# Side chain by side chain: a minibinder for a RiboL-PSP-HEPN protein

The target is a RiboL-PSP-HEPN domain-containing protein, and the sequence used here may cover just one of its domains.

Target sequence: MNNISTLANKIRDYVFLNYKQVYKNKCKNSPDEWNRYCVSIDTLGDTVEALIHFESKGLGNNDEEKYIKLYGVLQAVFLQQDSIISLYEIFVDKFENISLNIDDWKEIRELRNLTVGHPIEMKRAGATKRCFINRQSITSQCFQLMIWNKSKNKDEFEDIDFEKLYSNYKKEATAILEQIYSTLTT

The starting design is a helical minibinder of 65 residues: SLRELRNASKEEVKEYLRSMTHLMAKANDYSVDEEELEKKIEEAVEKGEYIRKMLYDLIDAVIKE

In silico complex, binder last:
């Protein structure tokens, strides 16, 4: 998380020192767009602090603590992603036009959607899915999903290498923030 | 930084606001109305608003150009 923290600080410091120009040229003299920047950079900073805490302390030592902390990590990543999307749209372009590889970014975001956002009822291509974390499977590095697929009338199981997925997310988030900072400063 | 001020005293917050306002002004060769700055710092800290909001509101009030 240190690379993301450094880039968040660099963006915040540049915008502060160049406030009048950024407000006019990037926020279009719009108080609403300026507020969007402010909320986005604050959310990015706060989620960095939360995820540094997770990296230092892990998920805890019992199933209940691991369960609640895993939801917390997935939600912190989701909020961090929303903040980065918002900053990208203020300084670069519509996020849908991004040319960088964001496959692992999308995968960790979908994981949160399946588990935290819509675990009991998820619609995918006309199929209803129900998904939950097997809390007895949670380790410091991985966990298992249980997935009900109504169209197949079957339980499906997926092992999630969360340490790898999270590591790859951080690389992609870093690359996006590097593009944001490069565009901001040119 | 909000993180650096997480348990700051009122005096630490005032010094942060003062220092950051002058830093921004110096970086851009802007003028600071020093009397208005001190007045606005006292008002901002008394309101107990969010530090980031205080800082940009101060800049808008005391910096010209």
């Amino acid at each position: 998380m240190n690379n993301i923290s450094t880039l968040a600080n660099k963006i915040r410091d540049y915008v502060f020192l160049n406030y009048k120009q950024v407000y006019k040229n990037k926020c279009k003299n719009s108080p609403d767009e300026w507020n969007r920047y402010c909320v986005s950079i604050d959310t990015l900073g706060d989620t960095v602090e939360a995820l540094i805490h997770f990296e230092s302390k892990g998920l805890g030592n019992n199933d209940e603590e691991k369960y609640i902390k895993l939801y917390g990590v997935l939600q912190a990543v989701f909020l961090q992603q929303d903040s980065i999307i918002s900053l990208y749209e203020i300084f670069v372009d519509k996020f849908e036009n991004i040319s960088l590889n964001i496959d692992d970014w999308k995968e960790i975001r979908e994981l949160r959607n399946l588990t935290v956002g819509h675990p009991i009822e998820m619609k995918r291509a006309g199929a209803t899915k129900r998904c939950f974390i097997n809390r007895q499977s949670i380790t410091s590095q991985c966990f298992q999903l249980m997935i009900w697929n109504k169209s197949k009338n079957k339980d499906e199981f997926e092992d999630i290498d969360f340490e790898k997925l999270y590591s790859n997310y951080k690389k992609e988030a870093t690359a996006i923030l590097e593009q944001i900072y490069s565009t901001l400063t040119t | 930084s909000l993180r650096e001020l997480r348990n700051a005293s009122k005096e630490e917050v005032k010094e942060y606001l003062r220092s950051m306002t002058h830093l921004m002004a110096k970086a851009n060769d802007y003028s600071v109305d020093e009397e208005e700055l001190e007045k606005k710092i006292e008002e901002a800290v008394e309101k107990g608003e969010y530090i980031r909001k205080m800082l940009y509101d101060l800049i808008d009030a005391v910096i010209k150009e």

The site lies on the target's helices. One stretch runs from R12 to K20 and includes F16, L17 and Y19. Another runs from W34 to E49 and includes C38 and the acidic D42 and D46.

Every structure and outcome below is a computed prediction, and none has been measured in an assay. Each variant is made from the best design so far and compared with it.

## Y56->F

The binder's Y56, in helix 4, rests against the target's F16, Y19 and W34. Phenylalanine keeps the ring and drops the hydroxyl.

The replacement is predicted to weaken binding, and Y56 stays. The variant has no reliable modelled position on the target, so its contacts cannot be read. Since only the hydroxyl is missing, that group probably does useful work, perhaps as a hydrogen bond donor.

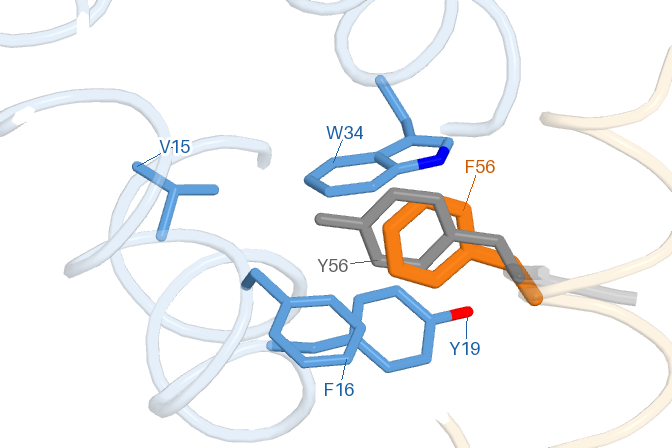
Y56->F beside the target's V15, F16, Y19 and W34, with the old side chain in gray, the new one in orange and target residues in blue. In every panel, a dashed line is a polar contact in that particular model; the description keeps to bonds found in a majority of the models.

## M24->E and I59->N

The binder's M24, in helix 2, and I59, in helix 4, both touch the target's F16 and Y19. This variant makes the first acidic and the second polar.

It is predicted to bind more weakly, and neither replacement is kept. No dependable complex emerges. Polar groups are likely a poor cover for aromatic rings, although this variant cannot tell us how much each change contributes.

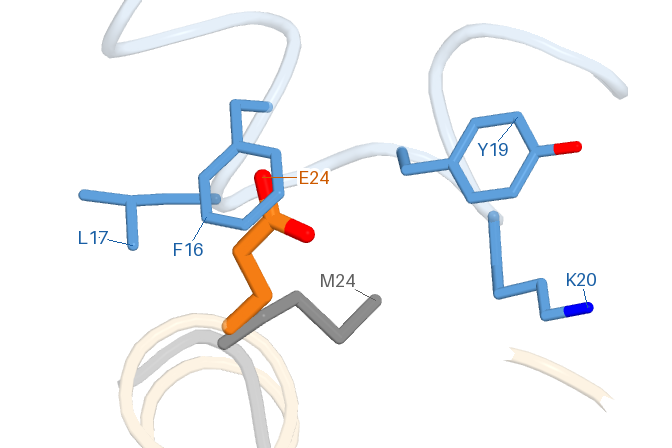
M24->E near the target's F16, L17, Y19 and K20, with the variant laid onto the earlier design's pose.

## R52->Q

In helix 4, the binder's R52 lies against the target's C38 and forms a salt bridge with D42. Glutamine is shorter and uncharged.

This change is predicted to boost binding, and the variant becomes the best design so far. Q52 still touches C38, and it hydrogen bonds to that residue's backbone as well as to R12 and D42. A neutral amide can both donate and accept hydrogen bonds, which may suit a spot between opposite charges better than an arginine that attracts D42 but could repel R12.

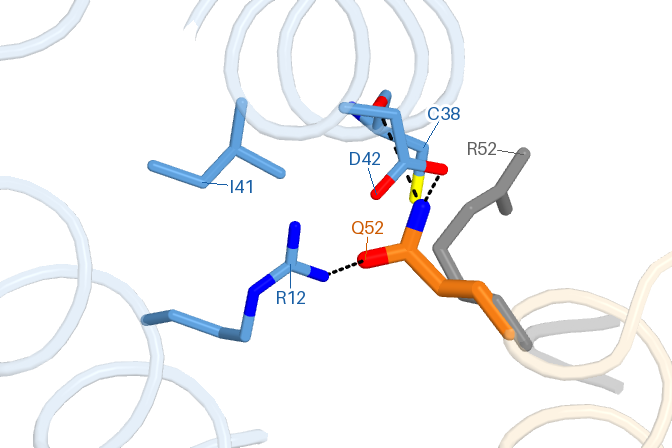
R52->Q among the target's R12, C38, I41 and D42.

## M24->L

The binder's M24, which touches the target's F16 and Y19, now becomes leucine, a branched hydrophobic residue of similar size.

Predicted binding is essentially unchanged, so methionine stays. L24 keeps the contact with F16 but no longer reaches Y19. Either side chain seems to offer enough nonpolar surface here.

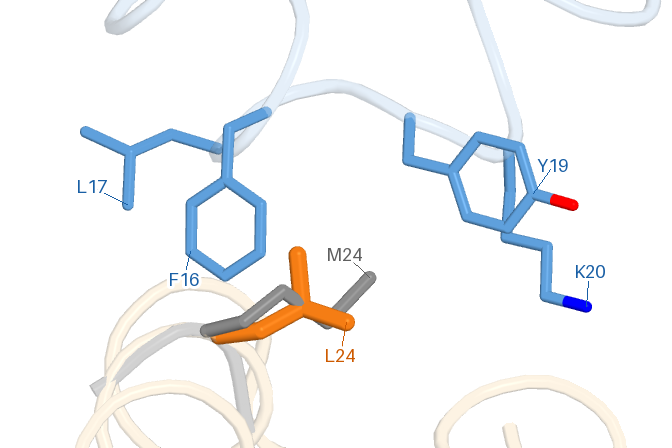
M24->L alongside the target's F16, L17, Y19 and K20.

## R3->L

The binder's R3 sits in helix 1. In the best design so far it leans on the target's E49, without the salt bridge it had at the start.

Leucine leaves predicted binding about where it was and is not adopted. L3 touches the same glutamate, which suggests that the positive charge adds little in this arrangement.

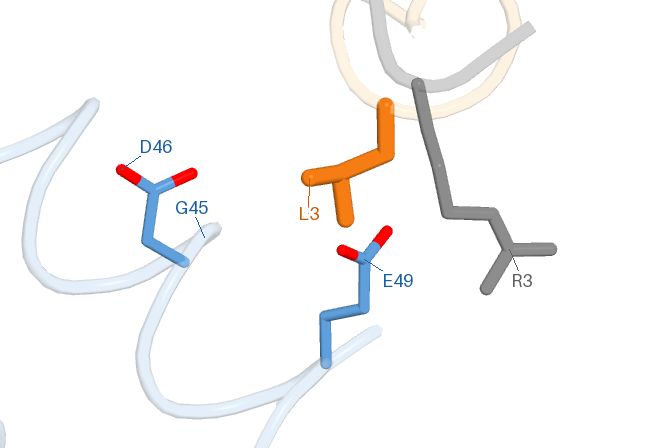
R3->L next to the target's G45, D46 and E49.

## M24->E

Glutamate returns to binder position 24, this time as the only replacement. It displaces the methionine that lies against the target's F16 and Y19.

The variant is predicted to bind far more weakly and is set aside. It has no credible placement on the target. Given that leucine is tolerated, the likely problem is the cost of drawing a charged group out of water and into a nonpolar contact.

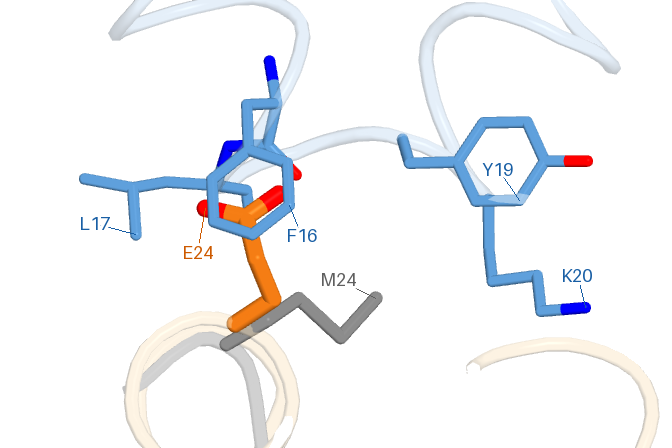
M24->E by the target's F16, L17, Y19 and K20, with the variant superimposed on the earlier design's pose.

## I59->F

The binder's I59 meets the target's F16 and Y19 from helix 4. Phenylalanine is also hydrophobic, but larger and flat.

The replacement is predicted to diminish binding sharply, so isoleucine remains. With no trustworthy complex to inspect, crowding by the ring is only a plausible explanation. Together with the earlier variant carrying asparagine, it hints that this position needs both the right shape and a nonpolar surface.

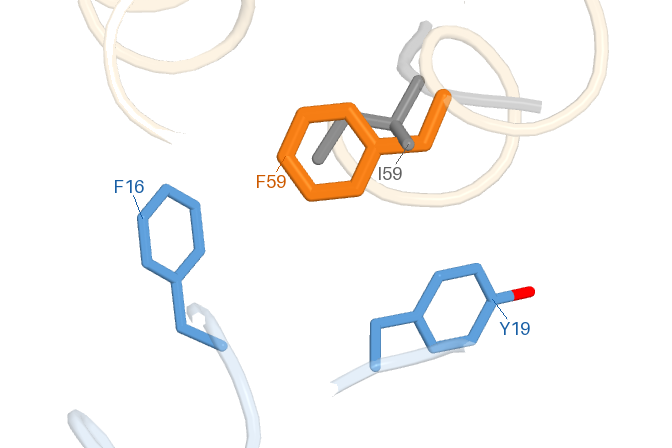
I59->F facing the target's F16 and Y19.

## L55->R

One helical turn away, the binder's L55 also touches the target's F16. Arginine puts a long, charged side chain in its place.

The variant is predicted to bind more weakly and is dropped. R55 still touches F16 and gains a salt bridge with the target's D13, but the binder shifts. Its N28 picks up contacts with the target's Y19 and K20, while its Q52 loses the hydrogen bonds to R12 and the C38 backbone, and its R3 leaves E49. The new salt bridge apparently does not repay the rearrangement.

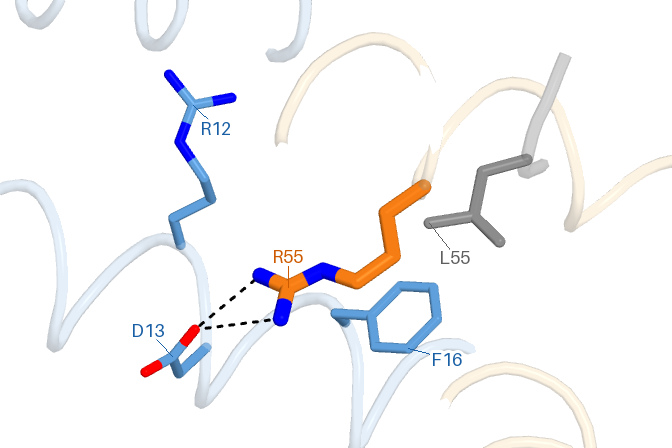
L55->R with the target's R12, D13 and F16.

## E65->G

E65, the binder's last residue, sits in a loop and touches the target's K20. Glycine removes its side chain altogether.

This is predicted to weaken binding greatly, and E65 is retained. The variant's position on the target is too uncertain to interpret. Losing an acid next to a lysine may matter, as may the added flexibility, but the one contact does not fully explain so large an effect.

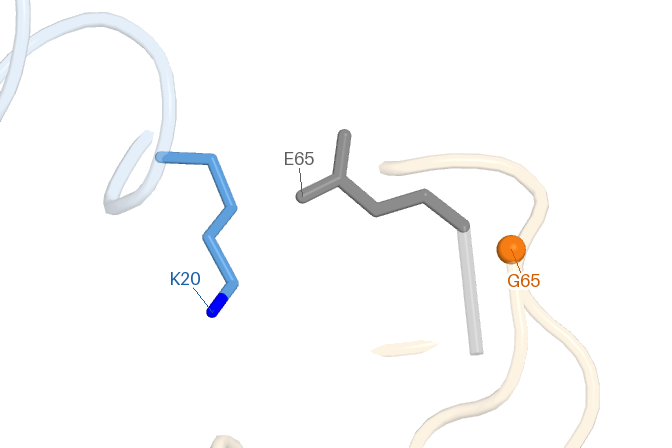
E65->G near the target's K20, with the variant laid over the earlier design's pose.

## M20->V

From helix 2, the binder's M20 reaches the target's F16. Valine is shorter and branches close to the backbone.

Much weaker binding is predicted, so methionine stays. No convincing bound arrangement is found. Valine may fall short of the ring, and it is also less favorable in a helix than methionine.

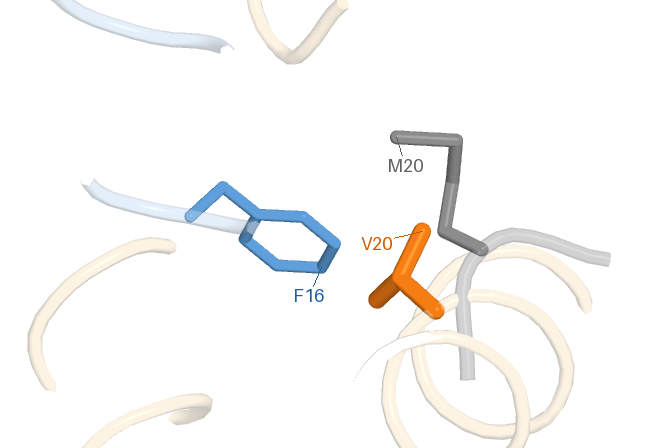
M20->V opposite the target's F16.

## D60->S

The binder's D60, in helix 4, rests against the target's Y19, hydrogen bonds to it and forms a salt bridge with K20. Serine is polar too, but smaller and neutral.

The replacement is predicted to diminish binding substantially and is not kept. Here too, the modelled complex is unreliable. A short hydroxyl-bearing side chain probably cannot stand in for a carboxylate that serves both the tyrosine and the lysine.

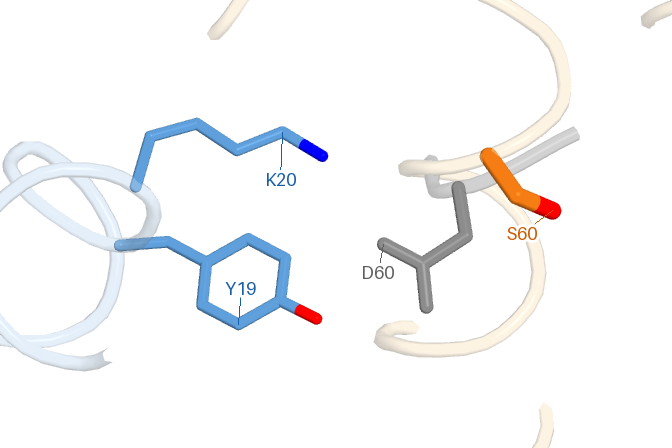
D60->S beside the target's Y19 and K20, with the variant placed on the earlier design's pose.

## I51->R

The binder's I51 lies in the loop just before helix 4 and has no consistent contact with the target.

With arginine there, the design is predicted to bind more tightly, and it becomes the best design so far. R51 lies along the target's D42 and forms a salt bridge with D46. Next door, the binder's Q52 trades its hydrogen bonds to R12 and the C38 backbone for close contact with R12 and I41 and a bond from its own backbone to D42. The binder's M24 loses touch with Y19. The gain likely comes from bringing a positive charge to an acidic patch from a previously idle position.

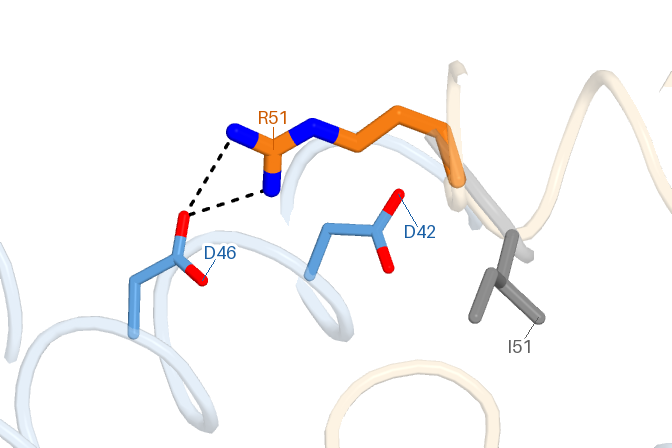
I51->R at the target's D42 and D46, with the old binder laid onto the new pose.

## R3->Q

The binder's R3 now touches the target's G45 and E49, hydrogen bonds to the D42 backbone and forms a salt bridge with D46. It also sits near the target's like-charged R12.

Glutamine makes no appreciable difference to predicted binding, so R3 stays. Q3 keeps the G45 contact and the backbone bond, and it hydrogen bonds to D46. Lost attraction and relieved repulsion may roughly cancel. As with leucine, the charge appears dispensable.

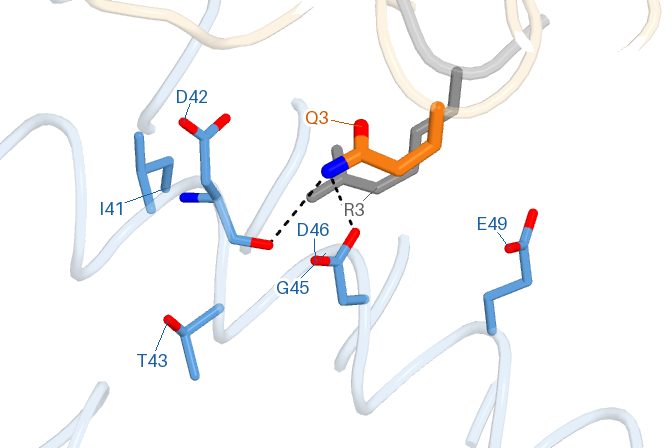
R3->Q near the target's I41, D42, T43, G45, D46 and E49.

## S1->N and Q52->E

The binder's first residue, S1, only grazes the target's R12. Its Q52 nestles among R12, C38, I41 and D42, with a backbone hydrogen bond to D42.

The pair is predicted to bind about as well as the best design so far, and neither replacement is carried forward. N1 brushes the target's N9 and R12. E52 keeps the backbone bond and gains a salt bridge with R12, but brings its negative charge close to D42. Elsewhere, the binder's R3 forms a salt bridge with the target's E49. Attraction and repulsion at position 52 may offset each other, though the two replacements cannot be separated.

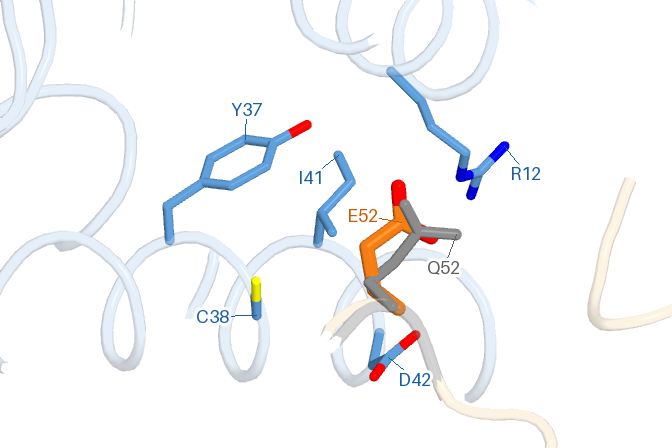
Q52->E among the target's R12, Y37, C38, I41 and D42.

## M24->L and E49->I

At this point the binder's M24 touches only the target's F16. The binder's own E49, a loop residue distinct from the target's E49, makes no lasting contact across the interface.

Together the replacements are predicted to strengthen binding, and both enter the best design so far. L24 touches F16 and Y19, while I49 still has no steady partner. The binder's L23 gains contact with F16, its A27 meets L17, and its N28 hydrogen bonds to the Y19 backbone. Its D60 loses the salt bridge with K20.

Helix 2 seems to sit more snugly, but neither replacement can take the credit. Leucine alone was neutral in an earlier design, and isoleucine is not tried alone.

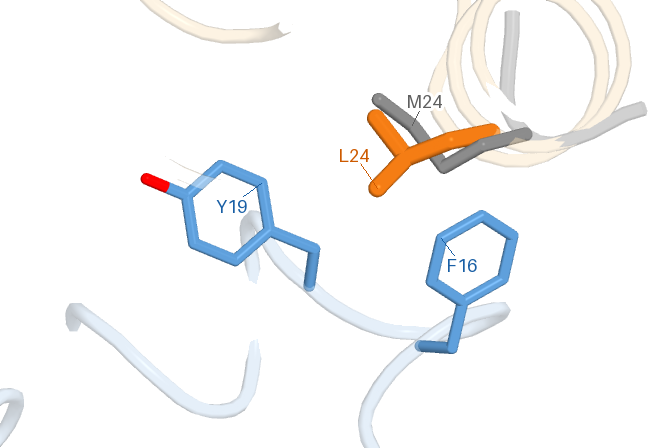
M24->L against the target's F16 and Y19.

## E65->D

The binder's terminal E65 now forms a salt bridge with the target's K20. Aspartate carries the same charge on a shorter side chain.

Predicted binding holds about level, and glutamate is retained. D65 makes the same salt bridge. Set beside the glycine result, this suggests that having an acidic side chain matters more than its exact length.

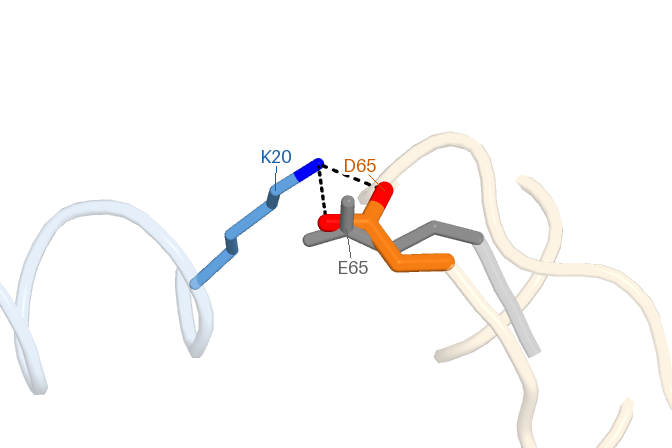
E65->D next to the target's K20.

## What this target wants from a binder

The best design overall carries M24->L, E49->I, I51->R and R52->Q. It is predicted to bind far more tightly than the starting design, with a confidently modelled interface.

Final sequence: SLRELRNASKEEVKEYLRSMTHLLAKANDYSVDEEELEKKIEEAVEKGIYRQKMLYDLIDAVIKE

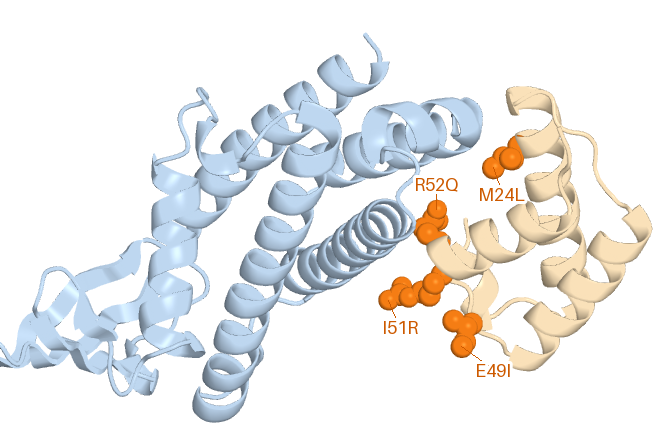
The whole final complex, with the target in pale blue, the binder in pale orange and the side chains that differ from the start as orange spheres.

The predictions favor a well-fitted hydrophobic cover for the target's F16, supplied by binder positions 20, 23, 24, 55, 56 and 59. Methionine is preferred to valine at 20, isoleucine to phenylalanine at 59, and leucine to arginine at 55. Position 24 accepts methionine or leucine, but glutamate is strongly disfavored. At 56, tyrosine beats phenylalanine, and in the final model it hydrogen bonds to the F16 backbone while touching Y19 and W34.

Around that core, the predictions favor aspartate at binder position 60 for the target's Y19, either acid at 65 for K20, and arginine at 51 for D42 and D46. Position 52, between the target's R12 and D42, does better with glutamine than arginine, and glutamate appears tolerable. Position 3 is forgiving.

The changes to avoid, by these predictions, are adding charge to the hydrophobic core, trying the smaller or bulkier side chains that fared poorly there, and stripping away the acids near the target's Y19 and K20. A salt bridge alone is no guarantee: one variant gains one and is predicted to bind more weakly, while another gives one up and is predicted to bind more tightly.